# Antibody Fv variants against BolA-like protein 2

The Fv covers a surface of BolA-like protein 2 from Protostomia that spans several β-strands and the neighbouring helices. Lysine and arginine side chains lie there among exposed leucines and valines. No binding has been measured, and every structure and outcome described here is a computed prediction.

Target sequence: MSITVEQLKTKLIDKLAATHVEIEDVSDGCGAKFVAKIVSSKFDGLSLLEQHRLVNEAIADEMNLIHSFRMKTMTPEKFAAESSK

Starting Fv: VH: QVQLVQSGAEVKKPGASVKVSCKASGYTDDNYSNHWVRQAPGQGLEWMGYINPKNGNTKYNEKFKGKATMTSDTSASTAYMELSSLRSDDTAVYYCARQDIYLPHMDYWGQGTTVTVSS VL: DIVMTQSPSTLSASVGDRVTITCKASQSVYDDLAWYQQKPGKAPKLLISDADTLDSGVPSRFSGSGSGTEFTLTISSLQPDDFATYFCQQDFDEPWTFGQGTKLEIK

Structure prediction before any mutation:
Amino acid sequence: MSITVEQLKTKLIDKLAATHVEIEDVSDGCGAKFVAKIVSSKFDGLSLLEQHRLVNEAIADEMNLIHSFRMKTMTPEKFAAESSK
Amino acid sequence: QVQLVQSGAEVKKPGASVKVSCKASGYTDDNYSNHWVRQAPGQGLEWMGYINPKNGNTKYNEKFKGKATMTSDTSASTAYMELSSLRSDDTAVYYCARQDIYLPHMDYWGQGTTVTVSS
Amino acid sequence: DIVMTQSPSTLSASVGDRVTITCKASQSVYDDLAWYQQKPGKAPKLLISDADTLDSGVPSRFSGSGSGTEFTLTISSLQPDDFATYFCQQDFDEPWTFGQGTKLEIK
């Protein structure tokens, strides 16, 4: 079974208390490559590396089954600022 | 202090080979890949590939398959790149660079090794 | 291979000027774009990752923007230390590819 966007979204919301998750399967629906935007207050005070590490840990099992997961991580404050321009 | 120190400049004749080293210090290399990037005289940058020193896995830019061989010695914290069957158009500066496996960019670079291939 | 095209190839400007360098990708690379600075005889230095994230220790006069296929690097007030060649690089798909470079010359 290939990994789905909904599986990844559910896991990220559950594990990271994410308040906004956008995920796109960029492998033509094959579940091999994904691009995501992940917003969580758990990223507050963390370096980019630490934020990415939290995501990798949250979906570690799924990471073993996919070729690529590209992400942009941000706090709710940064997300709100970018959205309001 | 993170450092990548490369071996010195090399002058070689066509048909020879050269092995460039890249010694890492100031970090543990468990979660870093070593990349190689070349820059021919007066030209831009070309990504050659990487080696993951933890498991020895490599990925090569197709352009350099058969030309470059990447290896590592984790006990010496050193990555190597060997160029075979050298030609004059292999004349370039060769950089090593590290990438944290959780981040998609190369954050520290070696000083470069100039390889000159001439008759 | 994803082709990265920078403009301009060469830029002359004065200290204090605002300068902008652009980078176009032949297909979407989403936000997977980095900017590097290279001074003569030196290795490239990372300035910006993920299109807009300033690397640690990089002066705040540098900023990046864009997404998808079009990206910009801006220096808000040019300093003498900013004389260099600048490269964009996509890290979305292998092989990772660089733009051809923009040489910034200070008058």
């Amino acid at each position: 079974m290939s990994i789905t966007v909904e599986q990844l979204k559910t896991k990220l919301i559950d594990k990271l208390a994410a308040t906004h998750v956008e995920i796109e399967d960029v492998s033509d629906g094959c579940g091999a490559k994904f691009v995501a935007k992940i917003v969580s207050s758990k990223f507050d005070g963390l370096s980019l590396l630490e934020q990415h590490r939290l995501v990798n840990e949250a979906i570690a099992d799924e990471m073993n089954l996919i070729h690529s997961f590209r992400m942009k991580t941000m706090t709710p404050e940064k997300f709100a600022a970018e959205s309001s321009k | 202090q993170v450092q990548l120190v490369q071996s010195g400049a090399e002058v070689k004749k066509p048909g020879a080979s050269v092995k460039v080293s890249c010694k890492a210090s100031g970090y543990t290399d468990d979660n870093y890949s070593n990349h190689w990037v070349r820059q021919a005289p007066g030209q831009g940058l070309e990504w050659m590939g990487y080696i993951n020193p933890k498991n020895g896995n490599t990925k090569y830019n197709e352009k350099f398959k058969g030309k470059a061989t990447m290896t590592s010695d984790t006990s010496a914290s050193t990555a190597y790149m060997e160029l075979s069957s050298l030609r004059s158009d292999d004349t370039a500066v060769y950089y090593c660079a590290r990438q944290d496996i959780y981040l998609p960019h190369m954050d520290y670079w070696g000083q470069g090794t100039t390889v000159t291939v001439s008759s | 291979d994803i082709v990265m095209t920078q403009s301009p190839s060469t830029l002359s400007a004065s200290v204090g000027d605002r300068v902008t360098i652009t980078c176009k990708a032949s297909q979407s690379v989403y936000d997977d774009l980095a900017w590097y600075q290279q001074k003569p005889g030196k290795a490239p230095k990372l300035l910006i990752s993920d299109a807009d994230t300033l690397d640690s220790g990089v002066p705040s006069r540098f900023s990046g923007s864009g997404s998808g296929t079009e990206f910009t690097l801006t220096i808000s007030s040019l300093q003498p230390d900013d004389f260099a060649t600048y490269f964009c690089q996509q890290d979305f798909d292998e092989p990772w590819t660089f733009g051809q470079g923009t040489k910034l010359e200070i008058k």

HC and LC mark residues of the binder's heavy and light chains, and residues without either prefix belong to the target. Numbering is sequential along each chain. Each trial is made from and compared with the baseline, the best design up to that point.

## Trial 1: LC D93K

LC D93K is predicted to destabilize the complex. The CDR-L3 aspartate forms a salt bridge with target K33, whereas the variant cannot be placed reliably on the target. Lysine probably turns that attraction into repulsion, and the starting Fv remains the baseline.

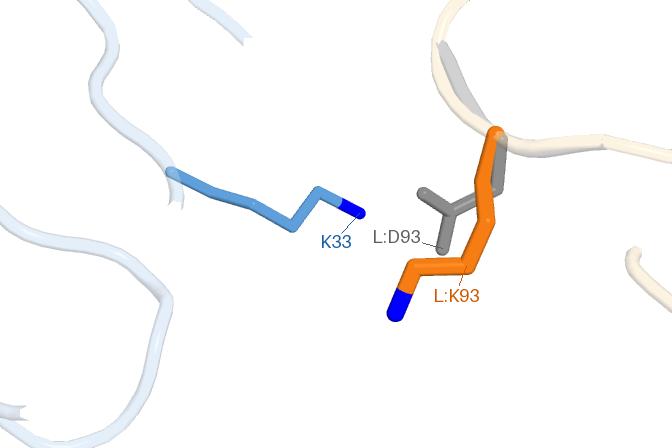
LC D93K is laid onto the earlier design's pose near target K33, with the old side chain gray, the new one orange and the target blue. Only one of the repeated predictions is pictured each time, with dashes for its possible hydrogen bonds; a bond that most other predictions lack is treated as absent in the text.

## Trial 2: LC F92E

With LC F92E applied, predicted binding is reduced. The CDR-L3 phenylalanine rests against target V26 and V35, a nonpolar patch that likely offers a carboxylate little in return for shedding water. The variant's binding geometry is uncertain, and the change is dropped.

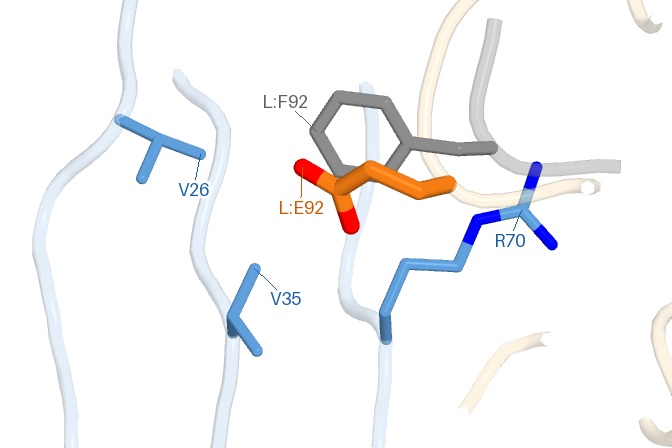
LC F92E is shown with target V26, V35 and R70.

## Trial 3: LC Y30M + LC D52W

The computed affinity of LC Y30M + LC D52W comes out far behind the baseline. LC Y30 in CDR-L1 hydrogen-bonds to target E24 and covers V26 and V35, while LC D52 in CDR-L2 pairs with K72, close to the like-charged E82. Neither replacement can reproduce those polar bonds, and no dependable pose emerges. Their separate costs are unknown, and both are discarded.

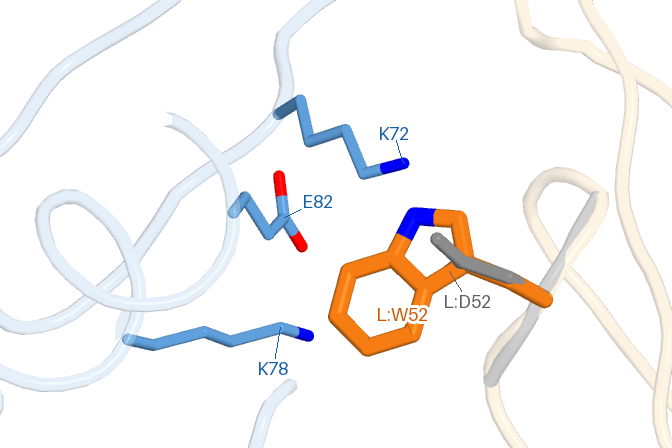
LC D52W is laid onto the earlier design's pose beside target K72, K78 and E82.

## Trial 4: LC F92S

Against the baseline, LC F92S loses heavily on predicted affinity. Serine is probably too small and polar to cover target V26 and V35 as the ring does, though the variant's own contacts are unresolved. Together with the glutamate result, this suggests a need for nonpolar bulk, and LC F92 stays.

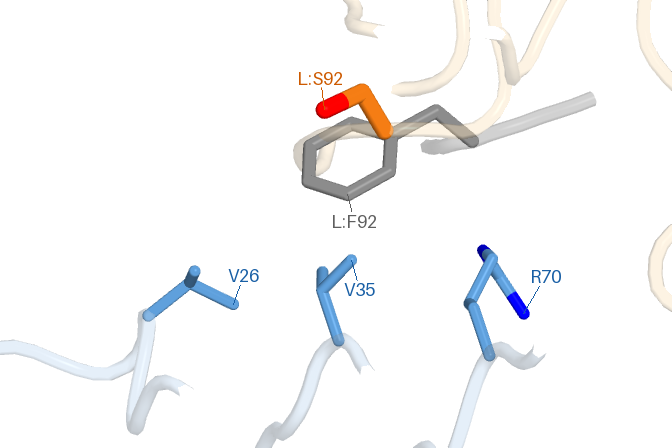
LC F92S appears with target V26, V35 and R70.

## Trial 5: LC D31F

The LC D31F variant is predicted to bind much more tightly. The CDR-L1 aspartate lies against target K72 and forms a salt bridge with it. Phenylalanine gives up the bridge but keeps the contact and reaches V35 and M71, while HC D100 gains a salt bridge with R53. Burying more of the strand surface plausibly outweighs the lost charge pair. This variant becomes the baseline.

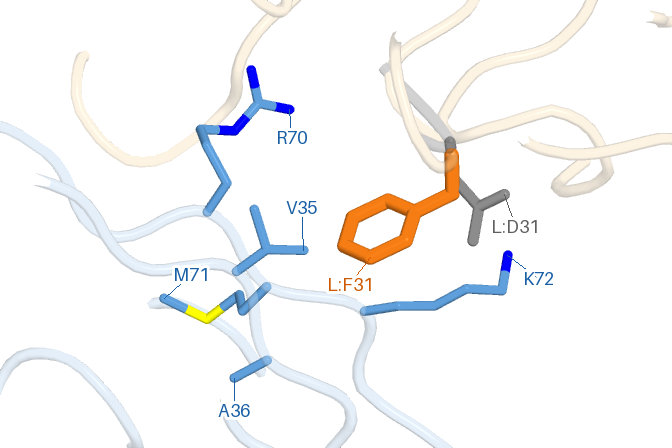
LC D31F is shown among target V35, A36, R70, M71 and K72.

## Trial 6: HC Y102K + HC P104W

Once HC Y102K + HC P104W is introduced, the modelled interaction weakens sharply. In CDR-H3, HC Y102 lies along target helix residues L49, R53 and N56. Lysine retains only the backbone hydrogen bond to H52, and the bridge between HC D100 and R53 disappears. Tryptophan contacts R70, as proline does. Lost helix coverage is a likely cause, but the tryptophan's bulk may contribute, and neither change is kept.

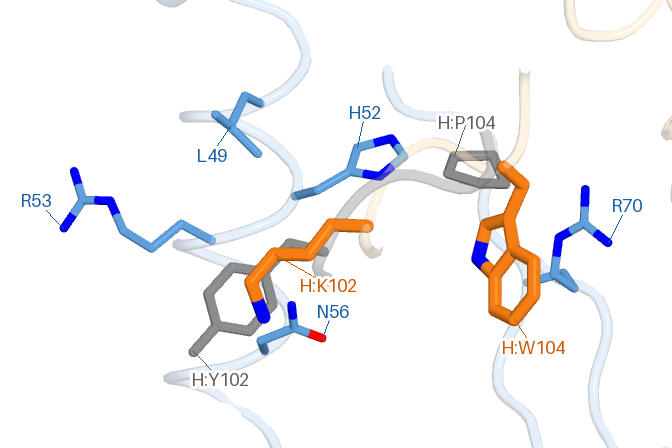
HC Y102K + HC P104W is shown with target L49, H52, R53, N56 and R70.

## Trial 7: HC Y102R

HC Y102R destabilizes the computed complex. Arginine preserves the contact with target L49 and the backbone bond to H52, but no longer rests on R53 and N56, and it brings positive charge near R53. HC D100 again loses its salt bridge, although LC D50 gains one with R70. A cation seems ill suited to this stretch of helix, and the tyrosine stays.

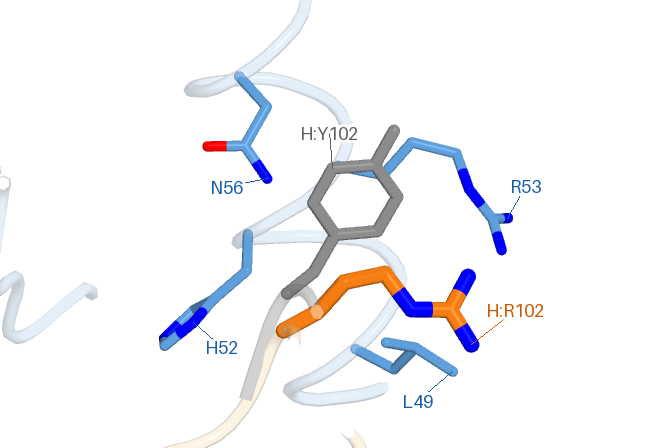
HC Y102R appears beside target L49, H52, R53 and N56.

## Trial 8: HC L103E + LC D52R

With HC L103E + LC D52R applied, binding is expected to fall greatly. HC L103 in CDR-H3 nestles against target L48, L49 and H52, and LC D52 bridges to K72 and K78 in this baseline. The variant has no trustworthy pose. A charge against the leucines and an arginine facing the lysines could each be costly, and the pair is rejected.

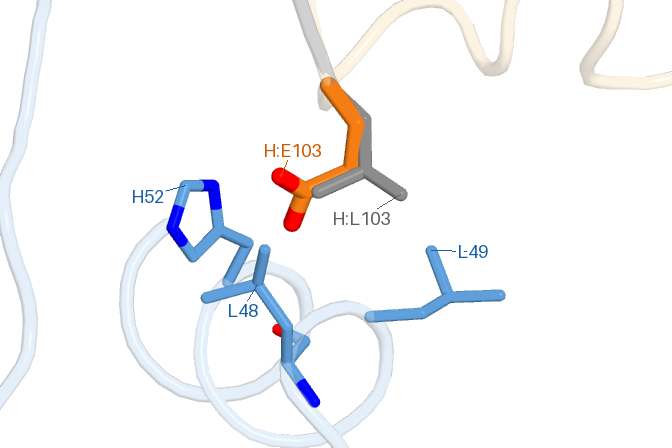
HC L103E is laid onto the earlier design's pose near target L48, L49 and H52.

## Trial 9: LC D32S + LC T53E

The predicted affinity of LC D32S + LC T53E comes out ahead of the baseline. In CDR-L2, threonine only grazes target L48 and K78, whereas glutamate forms salt bridges with K72 and K78. In CDR-L1, serine surrenders the aspartate's bridge to R70 and scarcely reaches that residue. The new lysine pairing may drive the gain, although neither change is tested alone. Both enter the baseline.

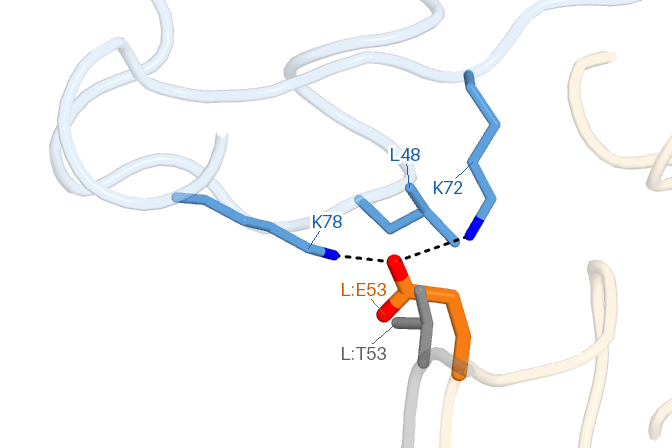
LC T53E is shown with target L48, K72 and K78.

## Trial 10: HC H105T + LC D91N

Against the baseline, HC H105T + LC D91N wins on computed affinity. Neither residue at HC 105 in CDR-H3 makes lasting contact with the target. In CDR-L3, asparagine keeps the backbone hydrogen bond to target R70 but loses the salt bridge. Elsewhere, LC D50 gains a hydrogen bond to H52 and LC D52 a bridge to K78, while HC Y102 and HC L103 slip off L49 and LC F92 leaves V26. These mixed shifts do not clearly explain the gain. Both changes are carried forward.

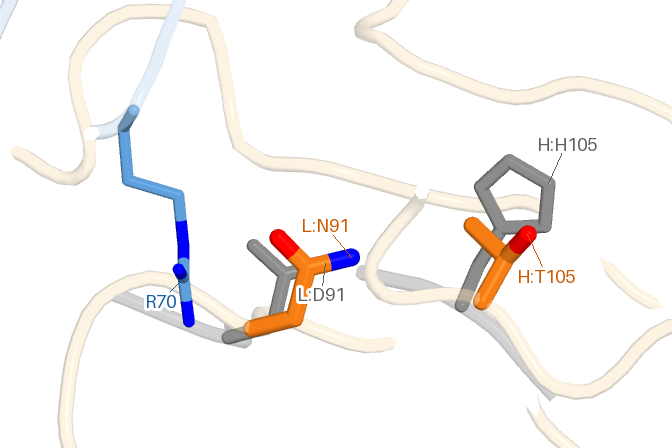
HC H105T + LC D91N is shown with target R70.

## Trial 11: HC D100I + LC F31I

The HC D100I + LC F31I variant is predicted to bind more loosely. Isoleucine at HC 100 in CDR-H3 still meets target L49 but cannot pair with R53. At LC 31, the ring's reach across V35, R70, M71 and K72 shrinks to K72 alone. LC Y30 also loses E24 and LC D50 its backbone bond to K72, although HC Y102 adds contact with L49 and H52. Either change could be responsible, and the baseline stands.

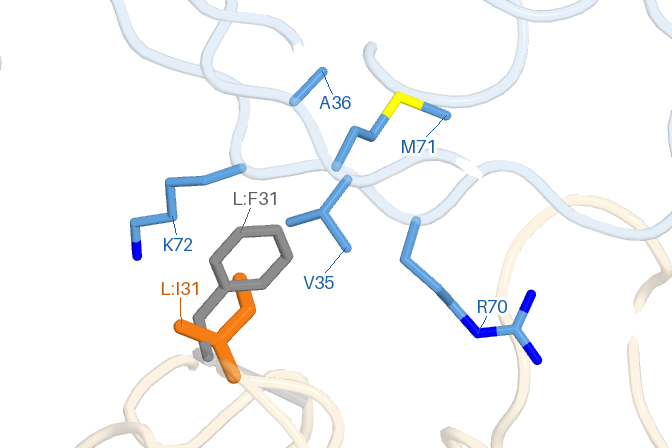
LC F31I appears among target V35, A36, R70, M71 and K72.

## Trial 12: LC F31E + LC F92L

Once LC F31E + LC F92L is introduced, the modelled interaction persists at about the same strength. Glutamate retains only target K72 from the ring's footprint. Leucine keeps the backbone bond to K33 but shifts its side-chain contact from K33 and V35 to R70, and LC D50 gains contact with L48. The contacts do not readily explain the tie, which suggests that neither ring is indispensable in this combination. The baseline is unchanged.

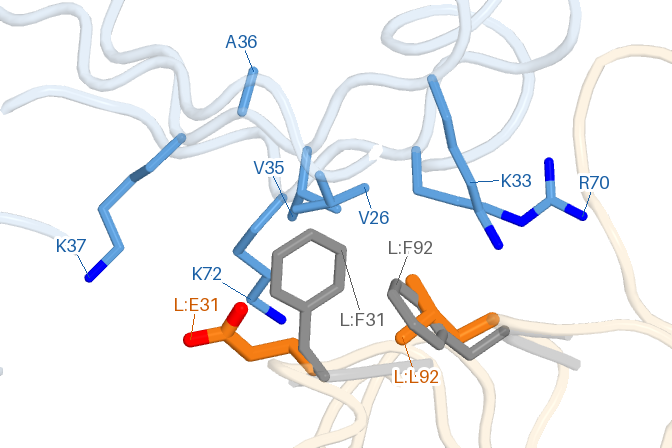
LC F31E + LC F92L is shown with target V26, K33, V35, A36, K37, R70 and K72.

## Trial 13: HC Y102W + HC P104D

HC Y102W + HC P104D is predicted to make the complex less stable. Tryptophan keeps the tyrosine's contacts and adds target L49, which HC L103 also regains, and aspartate adds a salt bridge with R70. However, HC D100 loses both L49 and R53, and LC D50 loses its bond to H52. The local gains apparently come at the expense of neighbouring contacts, and neither change is retained.

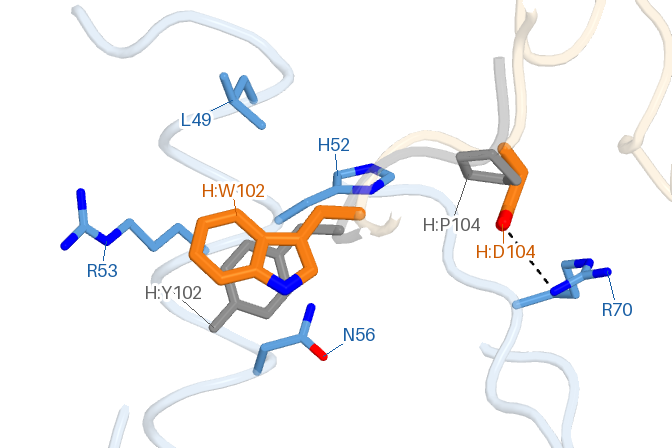
HC Y102W + HC P104D appears with target L49, H52, R53, N56 and R70.

## Trial 14: LC S49Q

With LC S49Q applied, predicted binding is roughly maintained. This framework serine just brushes target L48, and the longer glutamine settles against it. Contacts with L49 and V26 return, but HC D100 loses its bridge to R53 and LC D50 its bond to H52. The gains and losses may cancel, and the change is not adopted.

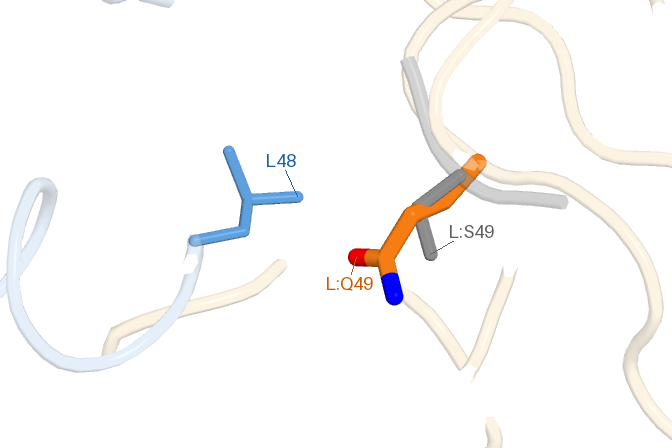
LC S49Q is shown beside target L48.

## Trial 15: LC Y30R + LC W96L

The computed affinity of LC Y30R + LC W96L comes out about even with the baseline. Arginine replaces the hydrogen bond to target E24 with a salt bridge and keeps V35, though not V26. Leucine in CDR-L3 removes only a glancing contact with R70. Other binder residues regain L49 and V26, while LC D50 loses its bond to H52. Arginine seems a workable partner for E24, but the baseline is retained.

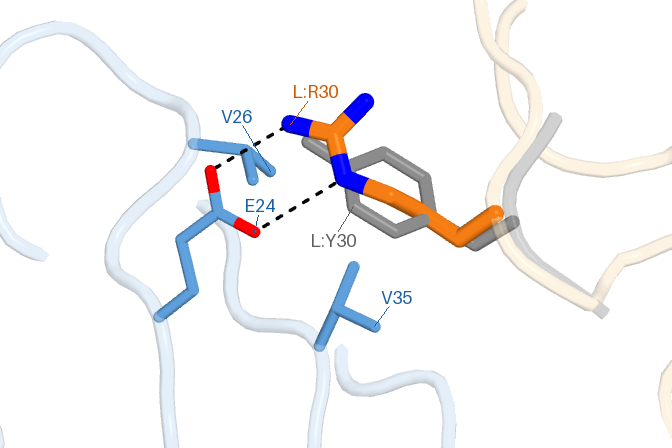
LC Y30R is shown with target E24, V26 and V35.

## LC D31F + LC D32S + LC T53E + LC D91N + HC H105T

The best design overall is the trial 10 variant, which includes the changes from trials 5 and 9. Its predicted binding is far better than that of the starting Fv, and its interface is modelled with confidence.

Final Fv: VH: QVQLVQSGAEVKKPGASVKVSCKASGYTDDNYSNHWVRQAPGQGLEWMGYINPKNGNTKYNEKFKGKATMTSDTSASTAYMELSSLRSDDTAVYYCARQDIYLPTMDYWGQGTTVTVSS VL: DIVMTQSPSTLSASVGDRVTITCKASQSVYFSLAWYQQKPGKAPKLLISDADELDSGVPSRFSGSGSGTEFTLTISSLQPDDFATYFCQQNFDEPWTFGQGTKLEIK

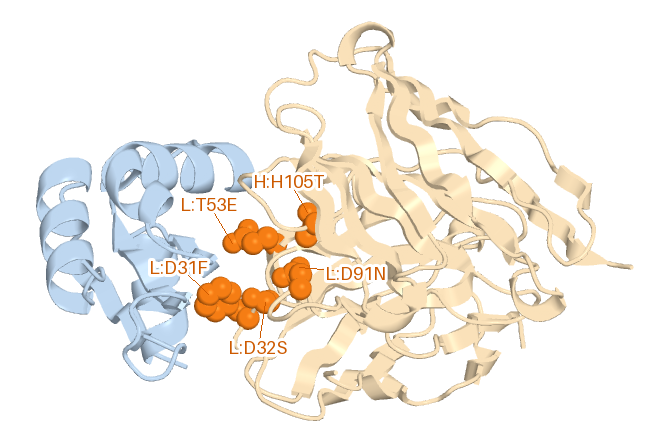
The whole final complex shows the target in pale blue and the binder in pale orange, with side chains that differ from the start as orange spheres.

## What the predictions favor

Over the target's strands, the predictions favor nonpolar bulk near V35. Phenylalanine at LC 31 is much preferred to aspartate, and phenylalanine at LC 92 to glutamate or serine, although LC E31 with LC L92 is tolerated. LC 30 suits a long side chain that can bond to E24.

Along the target helix, they favor HC Y102 against R53 and N56, hydrophobic HC L103 against L48 and H52, and acidic HC D100 paired with R53. Acidic residues also suit the target's lysines, with LC D52 and LC E53 facing K72 and K78, and LC D93 facing K33. Salt bridges to R70 appear dispensable, since the best design engages it through HC P104, LC F31 and a backbone bond from LC N91.

The predictions argue against positive charge at HC 102 or LC 93. On the weaker evidence of paired changes, they also discourage a charge at HC 103, loss of the acid at HC 100 or LC 52, and replacement of HC P104.